Interviewer: How does a nanobody grip a largely helical surface where exposed methionine and leucine lie among acidic side chains? That is the problem posed by this response regulator from Nitratireductor.

The target: MKQKLLDGLQIMLVEEEALIAMDMEQLCYDNGAARVVTFGTLSSAAAHAATASVDAAILDIRLQGQWATELGHTLAARQVPFIFATSYTDAEPIFTEFPGAIIVPKPYSDTELMQALVQATRTVRSRESS

The starting nanobody: QVQLVESGGGLVQAGGSLRLSCVVSGSSFSTRTIGWYRQAPGKQRELVAAISPSGYTAYVDSVKGRFTISKDNAKKTVYLQMNSLKPEDTADYFCNLFVGLGRGGGVWGQGTQVTVSS

Structure prediction before any mutation:
Amino acid sequence: MKQKLLDGLQIMLVEEEALIAMDMEQLCYDNGAARVVTFGTLSSAAAHAATASVDAAILDIRLQGQWATELGHTLAARQVPFIFATSYTDAEPIFTEFPGAIIVPKPYSDTELMQALVQATRTVRSRESS
Amino acid sequence: QVQLVESGGGLVQAGGSLRLSCVVSGSSFSTRTIGWYRQAPGKQRELVAAISPSGYTAYVDSVKGRFTISKDNAKKTVYLQMNSLKPEDTADYFCNLFVGLGRGGGVWGQGTQVTVSS
């Protein structure tokens, strides 16, 4: 029997393209997430990230022409693990802001995305312990 | 086992409206994204609209502003409100589980025919 990778977790998704966002949301629920909250803009995501309980997040690095840098810093400051899932595969300035961040290039497999998200949760726990 | 049953189709004049219903049986309704799809004769089935458990919605460009997807969790029902209908909307309409970028995941039902006359 399969172990549910995201069992009981609250997941935040930030993705501008609606069908991609829905695919990510469904994948999270298929892997046991208790709740998924999906945002297509940085402003709505930032409001949620500032106050809500979030166990893990999946971010694109740029939405509506703006970099997700401040959102990433908000999540990092609150010790919320996150990954980038993005079409940007070249070295971009945002990646230097988050040198340990896991980046999943589009197109990705279901397994690739979920394993990256789980690995991010392990990495944050390790840093907290040290 | 998930079953999806479509209804509400019919013959309508261009510019008219129809509301399609999709009744979902099975234990997973509250955690599944449901899509409406359509298939004109001789063409591949295509996604029209989808709605996620969180209420997030998506539409293909050809129907944006004219079609609205919604759901009633208590009735385990997903609706497609179709306004300003055009002859090119003529097709068999199906609902199904959304599995990655517009693919259906469950067993397809018989669908409900929408015919838009000019």

Designer: It has to cover greasy groups without leaving charges stranded away from water. All structures and binding changes here are computed, and none is confirmed by measurement. Numbering is sequential along each chain and follows no antibody scheme.

Interviewer: Binder Tyr56, in CDR2, rests against target Ala18, Ala21, Met22 and Thr38. Is Tyr56 to Val favourable or unfavourable?

Designer: Strongly favourable, by prediction, so this mutant becomes the incumbent. Valine keeps those contacts except Ala21, and binder Ser54 gains a hydrogen bond to target Thr38. A smaller side chain may let the loop settle closer.

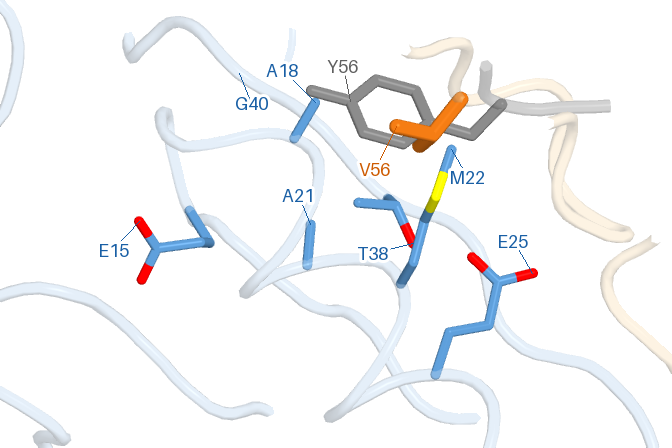
Tyr56 to Val near target Ala18, Met22 and Thr38, with the old side chain gray, the new orange and target residues blue. The close-ups each come from a single predicted structure, whose polar contacts are dashed; some don't hold up in repeat predictions, and the text doesn't count them.

Interviewer: Binder Arg32 grazes target Gln26, Pro53 meets target Glu25 and Tyr29, and Thr57 brushes target Ala18 and Met22. Would Arg32 to Pro, Pro53 to Met and Thr57 to Glu together beat the incumbent?

Designer: No, the incumbent is predicted to bind far better. The mutant cannot be placed reliably. Proline might distort CDR1, but no substitution is isolated.

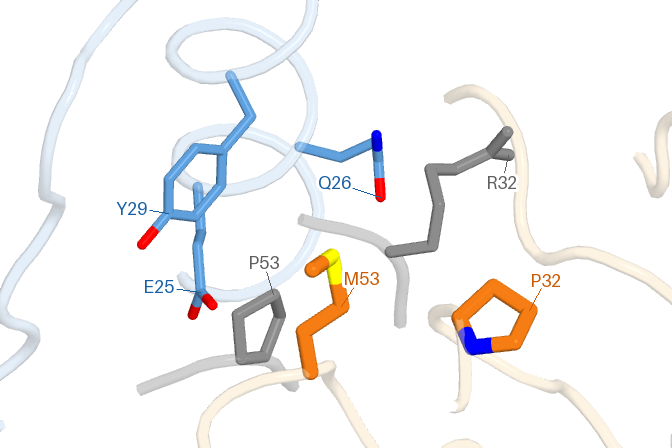
Pro53 to Met and Arg32 to Pro, with target Glu25, Gln26 and Tyr29.

Interviewer: Binder Thr31, in CDR1, touches target Tyr29 and makes a backbone hydrogen bond to Gln26; CDR3's Leu101 touches target Leu19. Would Thr31 to Ser with Leu101 to Val be a step backward?

Designer: Yes, modelled binding worsens sharply. Both smaller residues keep the same partners, so the contacts don't explain it.

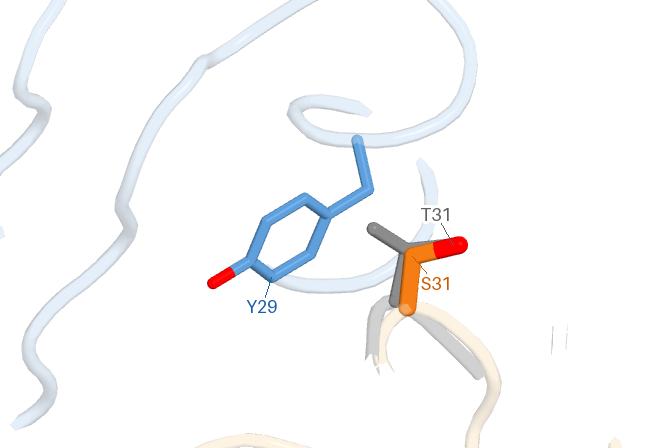
Thr31 to Ser beside target Tyr29.

Interviewer: Binder Ser52 and Ser54 hydrogen-bond to target Glu25, the latter also to Thr38, while CDR3's Phe98 covers target Leu19 and Met22. Are Ser52 to Asn, Ser54 to Arg and Phe98 to Gly worth making together?

Designer: Probably not; binding is predicted to fall steeply, with no dependable arrangement of the complex. Disrupting the serines' hydrogen bonds is one possible cause.

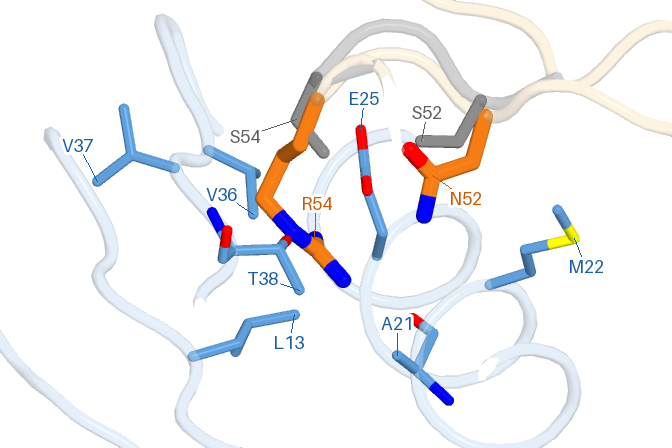
Ser54 to Arg and Ser52 to Asn, overlaid on the earlier pose near target Met22, Glu25 and Thr38.

Interviewer: Take Ser52 to Asn alone, replacing one hydroxyl bonded to target Glu25. Favourable or unfavourable?

Designer: Strongly unfavourable in the prediction, and the binder's position is uncertain. The longer amide probably cannot fit where serine meets the carboxylate.

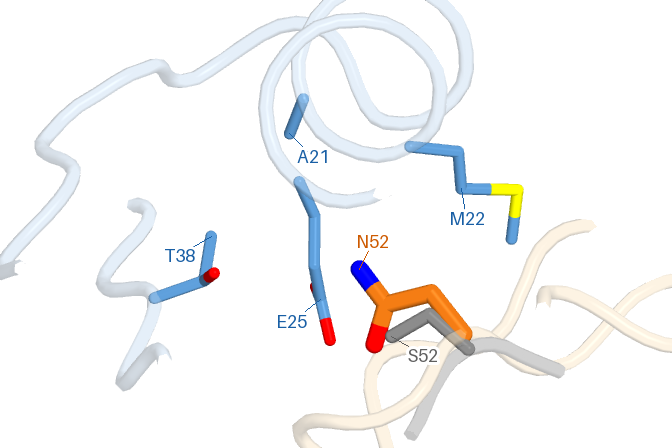
Ser52 to Asn, overlaid on the earlier pose near target Met22 and Glu25.

Interviewer: Would Ser54 to Asp, replacing the hydroxyl bonded to target Glu25 and Thr38, be preferred?

Designer: No, the incumbent is expected to bind far better. No trustworthy pose emerges. Aspartate likely puts negative charge where target Glu25 needs a hydrogen-bond donor.

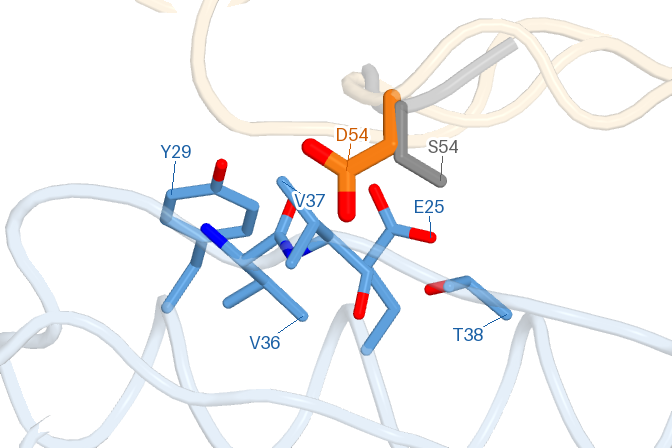
Ser54 to Asp, overlaid on the earlier pose near target Glu25 and Thr38.

Interviewer: Binder Thr33 touches target Met22 and makes a backbone hydrogen bond to Gln26; binder Leu101 meets target Leu19. Would Thr33 to Ile with Leu101 to Phe be a setback?

Designer: Yes, predicted binding is much worse, and the interface is unresolved. Either larger side chain could crowd it.

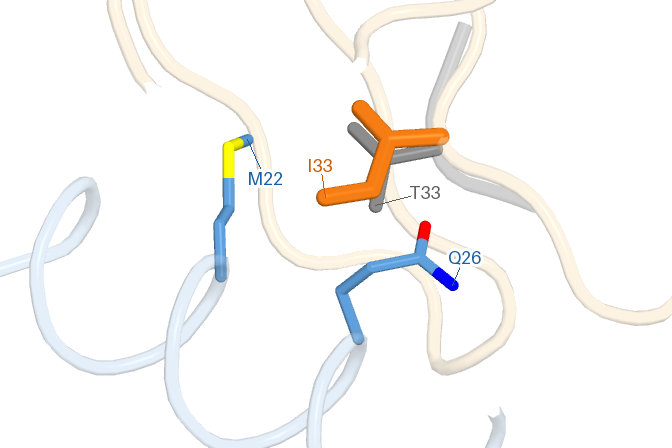
Thr33 to Ile beside target Met22 and Gln26.

Interviewer: Binder Ile34 has no lasting target contact, Ile51 skims target Met22, and Pro53 lies against target Glu25 and Tyr29. Is combining Ile34 to Val, Ile51 to Arg and Pro53 to Asp worthwhile?

Designer: Probably, yes. A gain is predicted, and all three join the incumbent. Val34 and Arg51 add no contacts. Asp53 packs against target Tyr29, hydrogen-bonds to it, and makes a backbone hydrogen bond to target Glu25 despite their like charges. Binder Thr31 loses its Gln26 bond, and Leu101 leaves target Leu19. The new bonds may outweigh those costs, or the other substitutions may help indirectly.

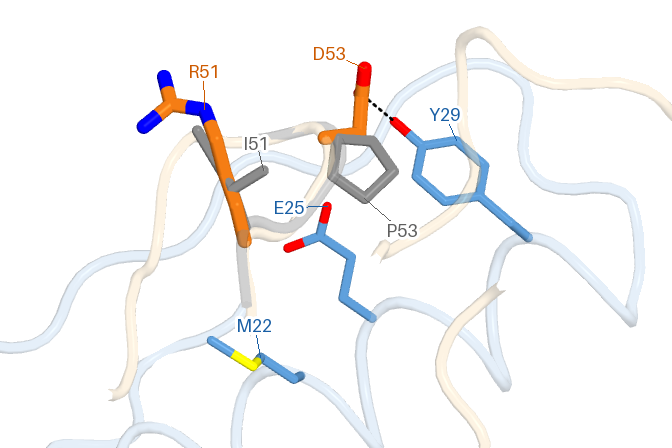
Pro53 to Asp and Ile51 to Arg, with target Met22, Glu25 and Tyr29.

Interviewer: Binder Thr31 touches target Tyr29, Ser54 bonds to target Glu25 and Thr38, and Val56 covers target Ala18, Met22 and Thr38. Are Thr31 to Ser, Ser54 to Arg and Val56 to Ile jointly favourable?

Designer: They are predicted to be very unfavourable, leaving no clear binding mode. Arginine overfilling the serine's place would fit the earlier mutants, though the others may contribute.

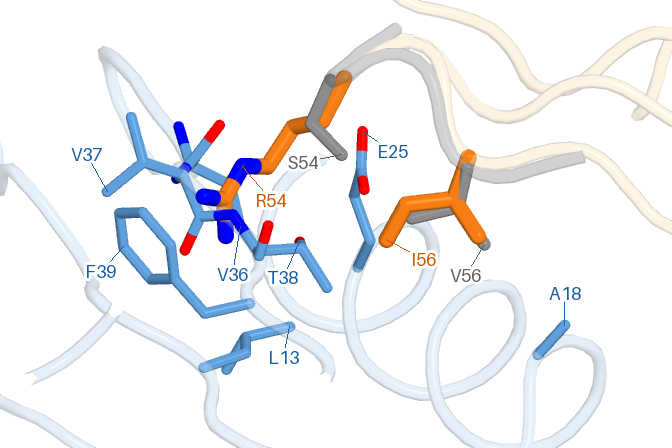
Ser54 to Arg and Val56 to Ile, overlaid on the earlier pose near target Ala18, Glu25 and Thr38.

Interviewer: Binder Ala58, in CDR2, touches target Leu19, and Phe98 touches target Leu19 and Met22. Would Ala58 to Tyr with Phe98 to Gly be preferred?

Designer: Yes, this mutant is predicted to bind better and becomes the incumbent. Gly98 makes no stable contact, while Tyr58 spans target Leu19 and Met22. CDR2 seems to take over the aromatic cover from CDR3, though neither substitution is assessed alone.

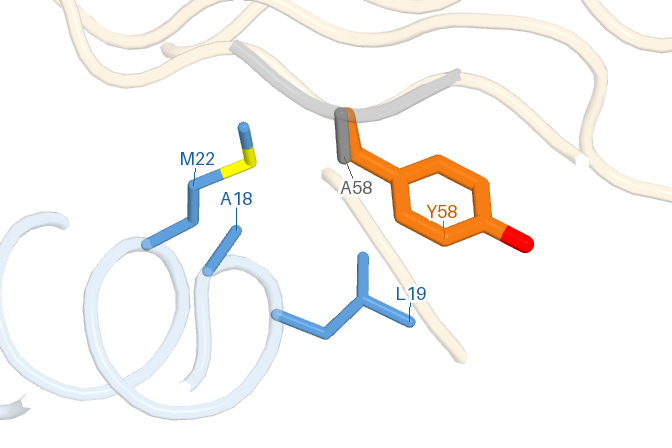
Ala58 to Tyr beside target Ala18, Leu19 and Met22.

Interviewer: Binder Thr31 and Asp53 both touch target Tyr29, with Asp53 bonding to it and to Glu25. Would Thr31 to Ile with Asp53 to Pro be a step backward?

Designer: No, the prediction is more like standing still, and the incumbent stays. Both still touch Tyr29. Ile31 regains the backbone bond to target Gln26, while Pro53 rests on Glu25 without aspartate's hydrogen bonds or charge. These effects may cancel.

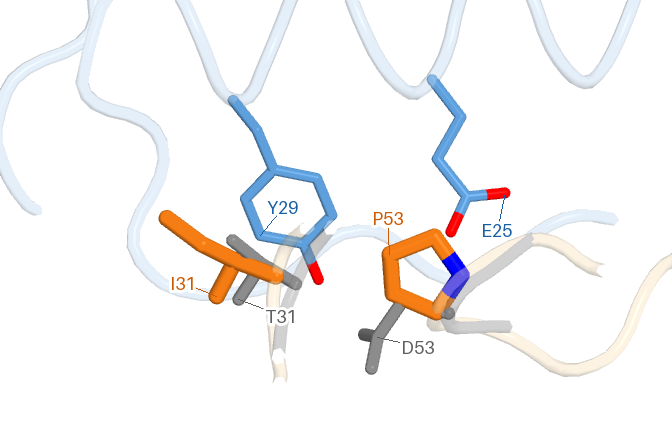
Asp53 to Pro and Thr31 to Ile, with target Glu25 and Tyr29.

Interviewer: Binder Asp53 bonds to target Tyr29 but sits near Glu25's negative charge. Is Asp53 to Gln worth it?

Designer: Not for binding; little change is expected, so aspartate stays. Glutamine keeps the Glu25 backbone bond and Tyr29 packing. Relief from repulsion may offset the lost hydrogen bond to Tyr29.

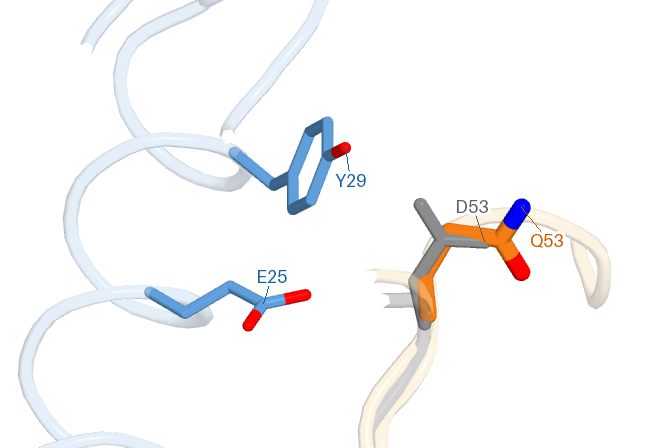
Asp53 to Gln beside target Glu25 and Tyr29.

Interviewer: Binder Thr31 meets target Tyr29, and Tyr58 covers target Leu19 and Met22. Is Thr31 to Leu with Tyr58 to His favourable or unfavourable?

Designer: Unfavourable, as modelled. Leu31 has no steady partner, and His58 reaches only Leu19. Binder Arg32 shifts from target Gln26 to Tyr29, and framework Leu47 meets target Leu19. Binder Asp53 loses both its Tyr29 bond and its closeness to Glu25's charge. Reduced cover of Met22 may be part of the cost.

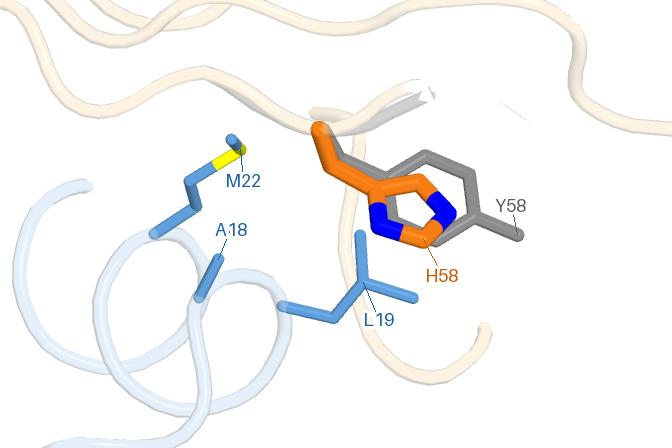
Tyr58 to His beside target Ala18, Leu19 and Met22.

Interviewer: Binder Ser54 bonds to target Glu25 and Thr38, while CDR3's Val99 has no consistent contact. Would Ser54 to Thr with Val99 to Ile be preferred?

Designer: No, the incumbent's predicted binding is far better. Thr54 keeps the bonds and adds packing against target Glu25 and Val36; Ile99 remains unengaged. The contacts don't account for the loss, though the added methyl might strain CDR2.

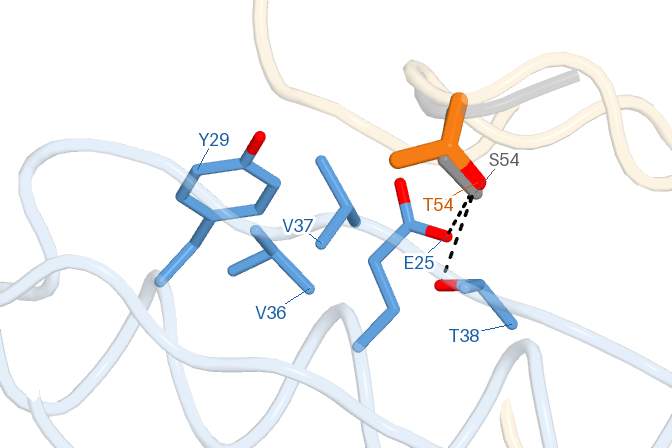
Ser54 to Thr beside target Glu25, Val36 and Thr38.

Interviewer: Binder Arg32 touches target Gln26 and forms a salt bridge with Asp30. Val56 covers target Ala18, Met22 and Thr38, and Tyr58 covers target Leu19 and Met22. Would Arg32 to Lys, Val56 to Tyr and Tyr58 to Ala set the binder back?

Designer: Yes, computed binding worsens greatly. Lys32 lacks the bridge and only grazes Gln26, and Ala58 reaches only Leu19. Tyr56 touches target Ala21, Met22 and Thr38 and bonds to the backbone of Glu15, Phe39 and Gly40. Binder Ser52 gains contact with Met22, but Ser54 loses its Thr38 bond. The new contacts apparently cannot repay those lost.

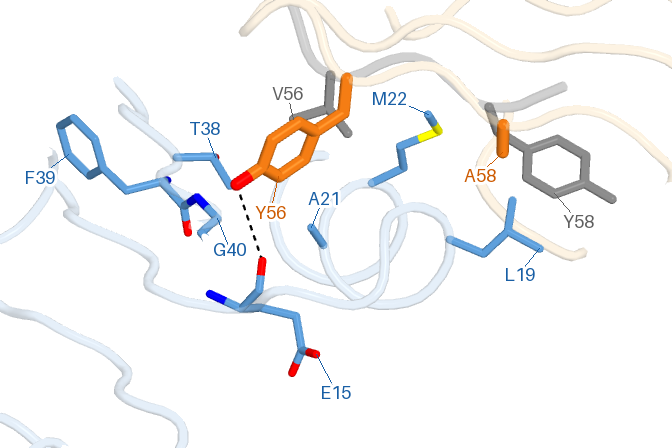
Val56 to Tyr and Tyr58 to Ala, with target Glu15, Leu19, Met22 and Thr38.

Interviewer: Which design comes out best?

Designer: The one carrying Ile34 to Val, Ile51 to Arg, Pro53 to Asp, Tyr56 to Val, Ala58 to Tyr and Phe98 to Gly. It is predicted to bind far better than the start, with a confidently modelled interface.

Its sequence: QVQLVESGGGLVQAGGSLRLSCVVSGSSFSTRTVGWYRQAPGKQRELVAARSDSGVTYYVDSVKGRFTISKDNAKKTVYLQMNSLKPEDTADYFCNLGVGLGRGGGVWGQGTQVTVSS

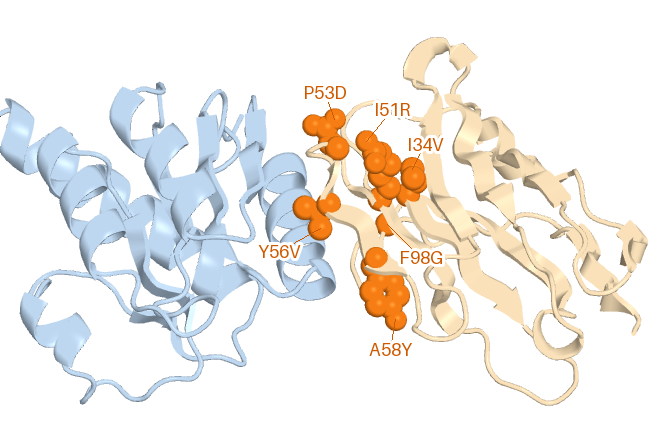
The final complex, with the target pale blue, the binder pale orange and side chains that differ from the start as orange spheres.

Interviewer: What does this target want from a binder?

Designer: The predictions favour serines at binder positions 52 and 54, donating hydrogen bonds to target Glu25 and, from 54, to Thr38. Over target Ala18, Leu19 and Met22, they favour a compact valine at 56 and tyrosine at 58, the latter paired with glycine at 98. Position 53 is more forgiving, accepting aspartate or glutamine against target Tyr29.

Around that core, the best model has binder Thr31 against target Tyr29 and Thr33 against target Met22 and Gln26. Binder Arg32 forms a salt bridge with target Asp30, as Arg103 does with target Asp23 and Asp110.

The predictions argue most clearly against asparagine at 52, aspartate at 54 and tyrosine at 56. Other enlargements at 54 and replacements of Arg32 or Thr33 also look risky, though that evidence comes only from combined substitutions.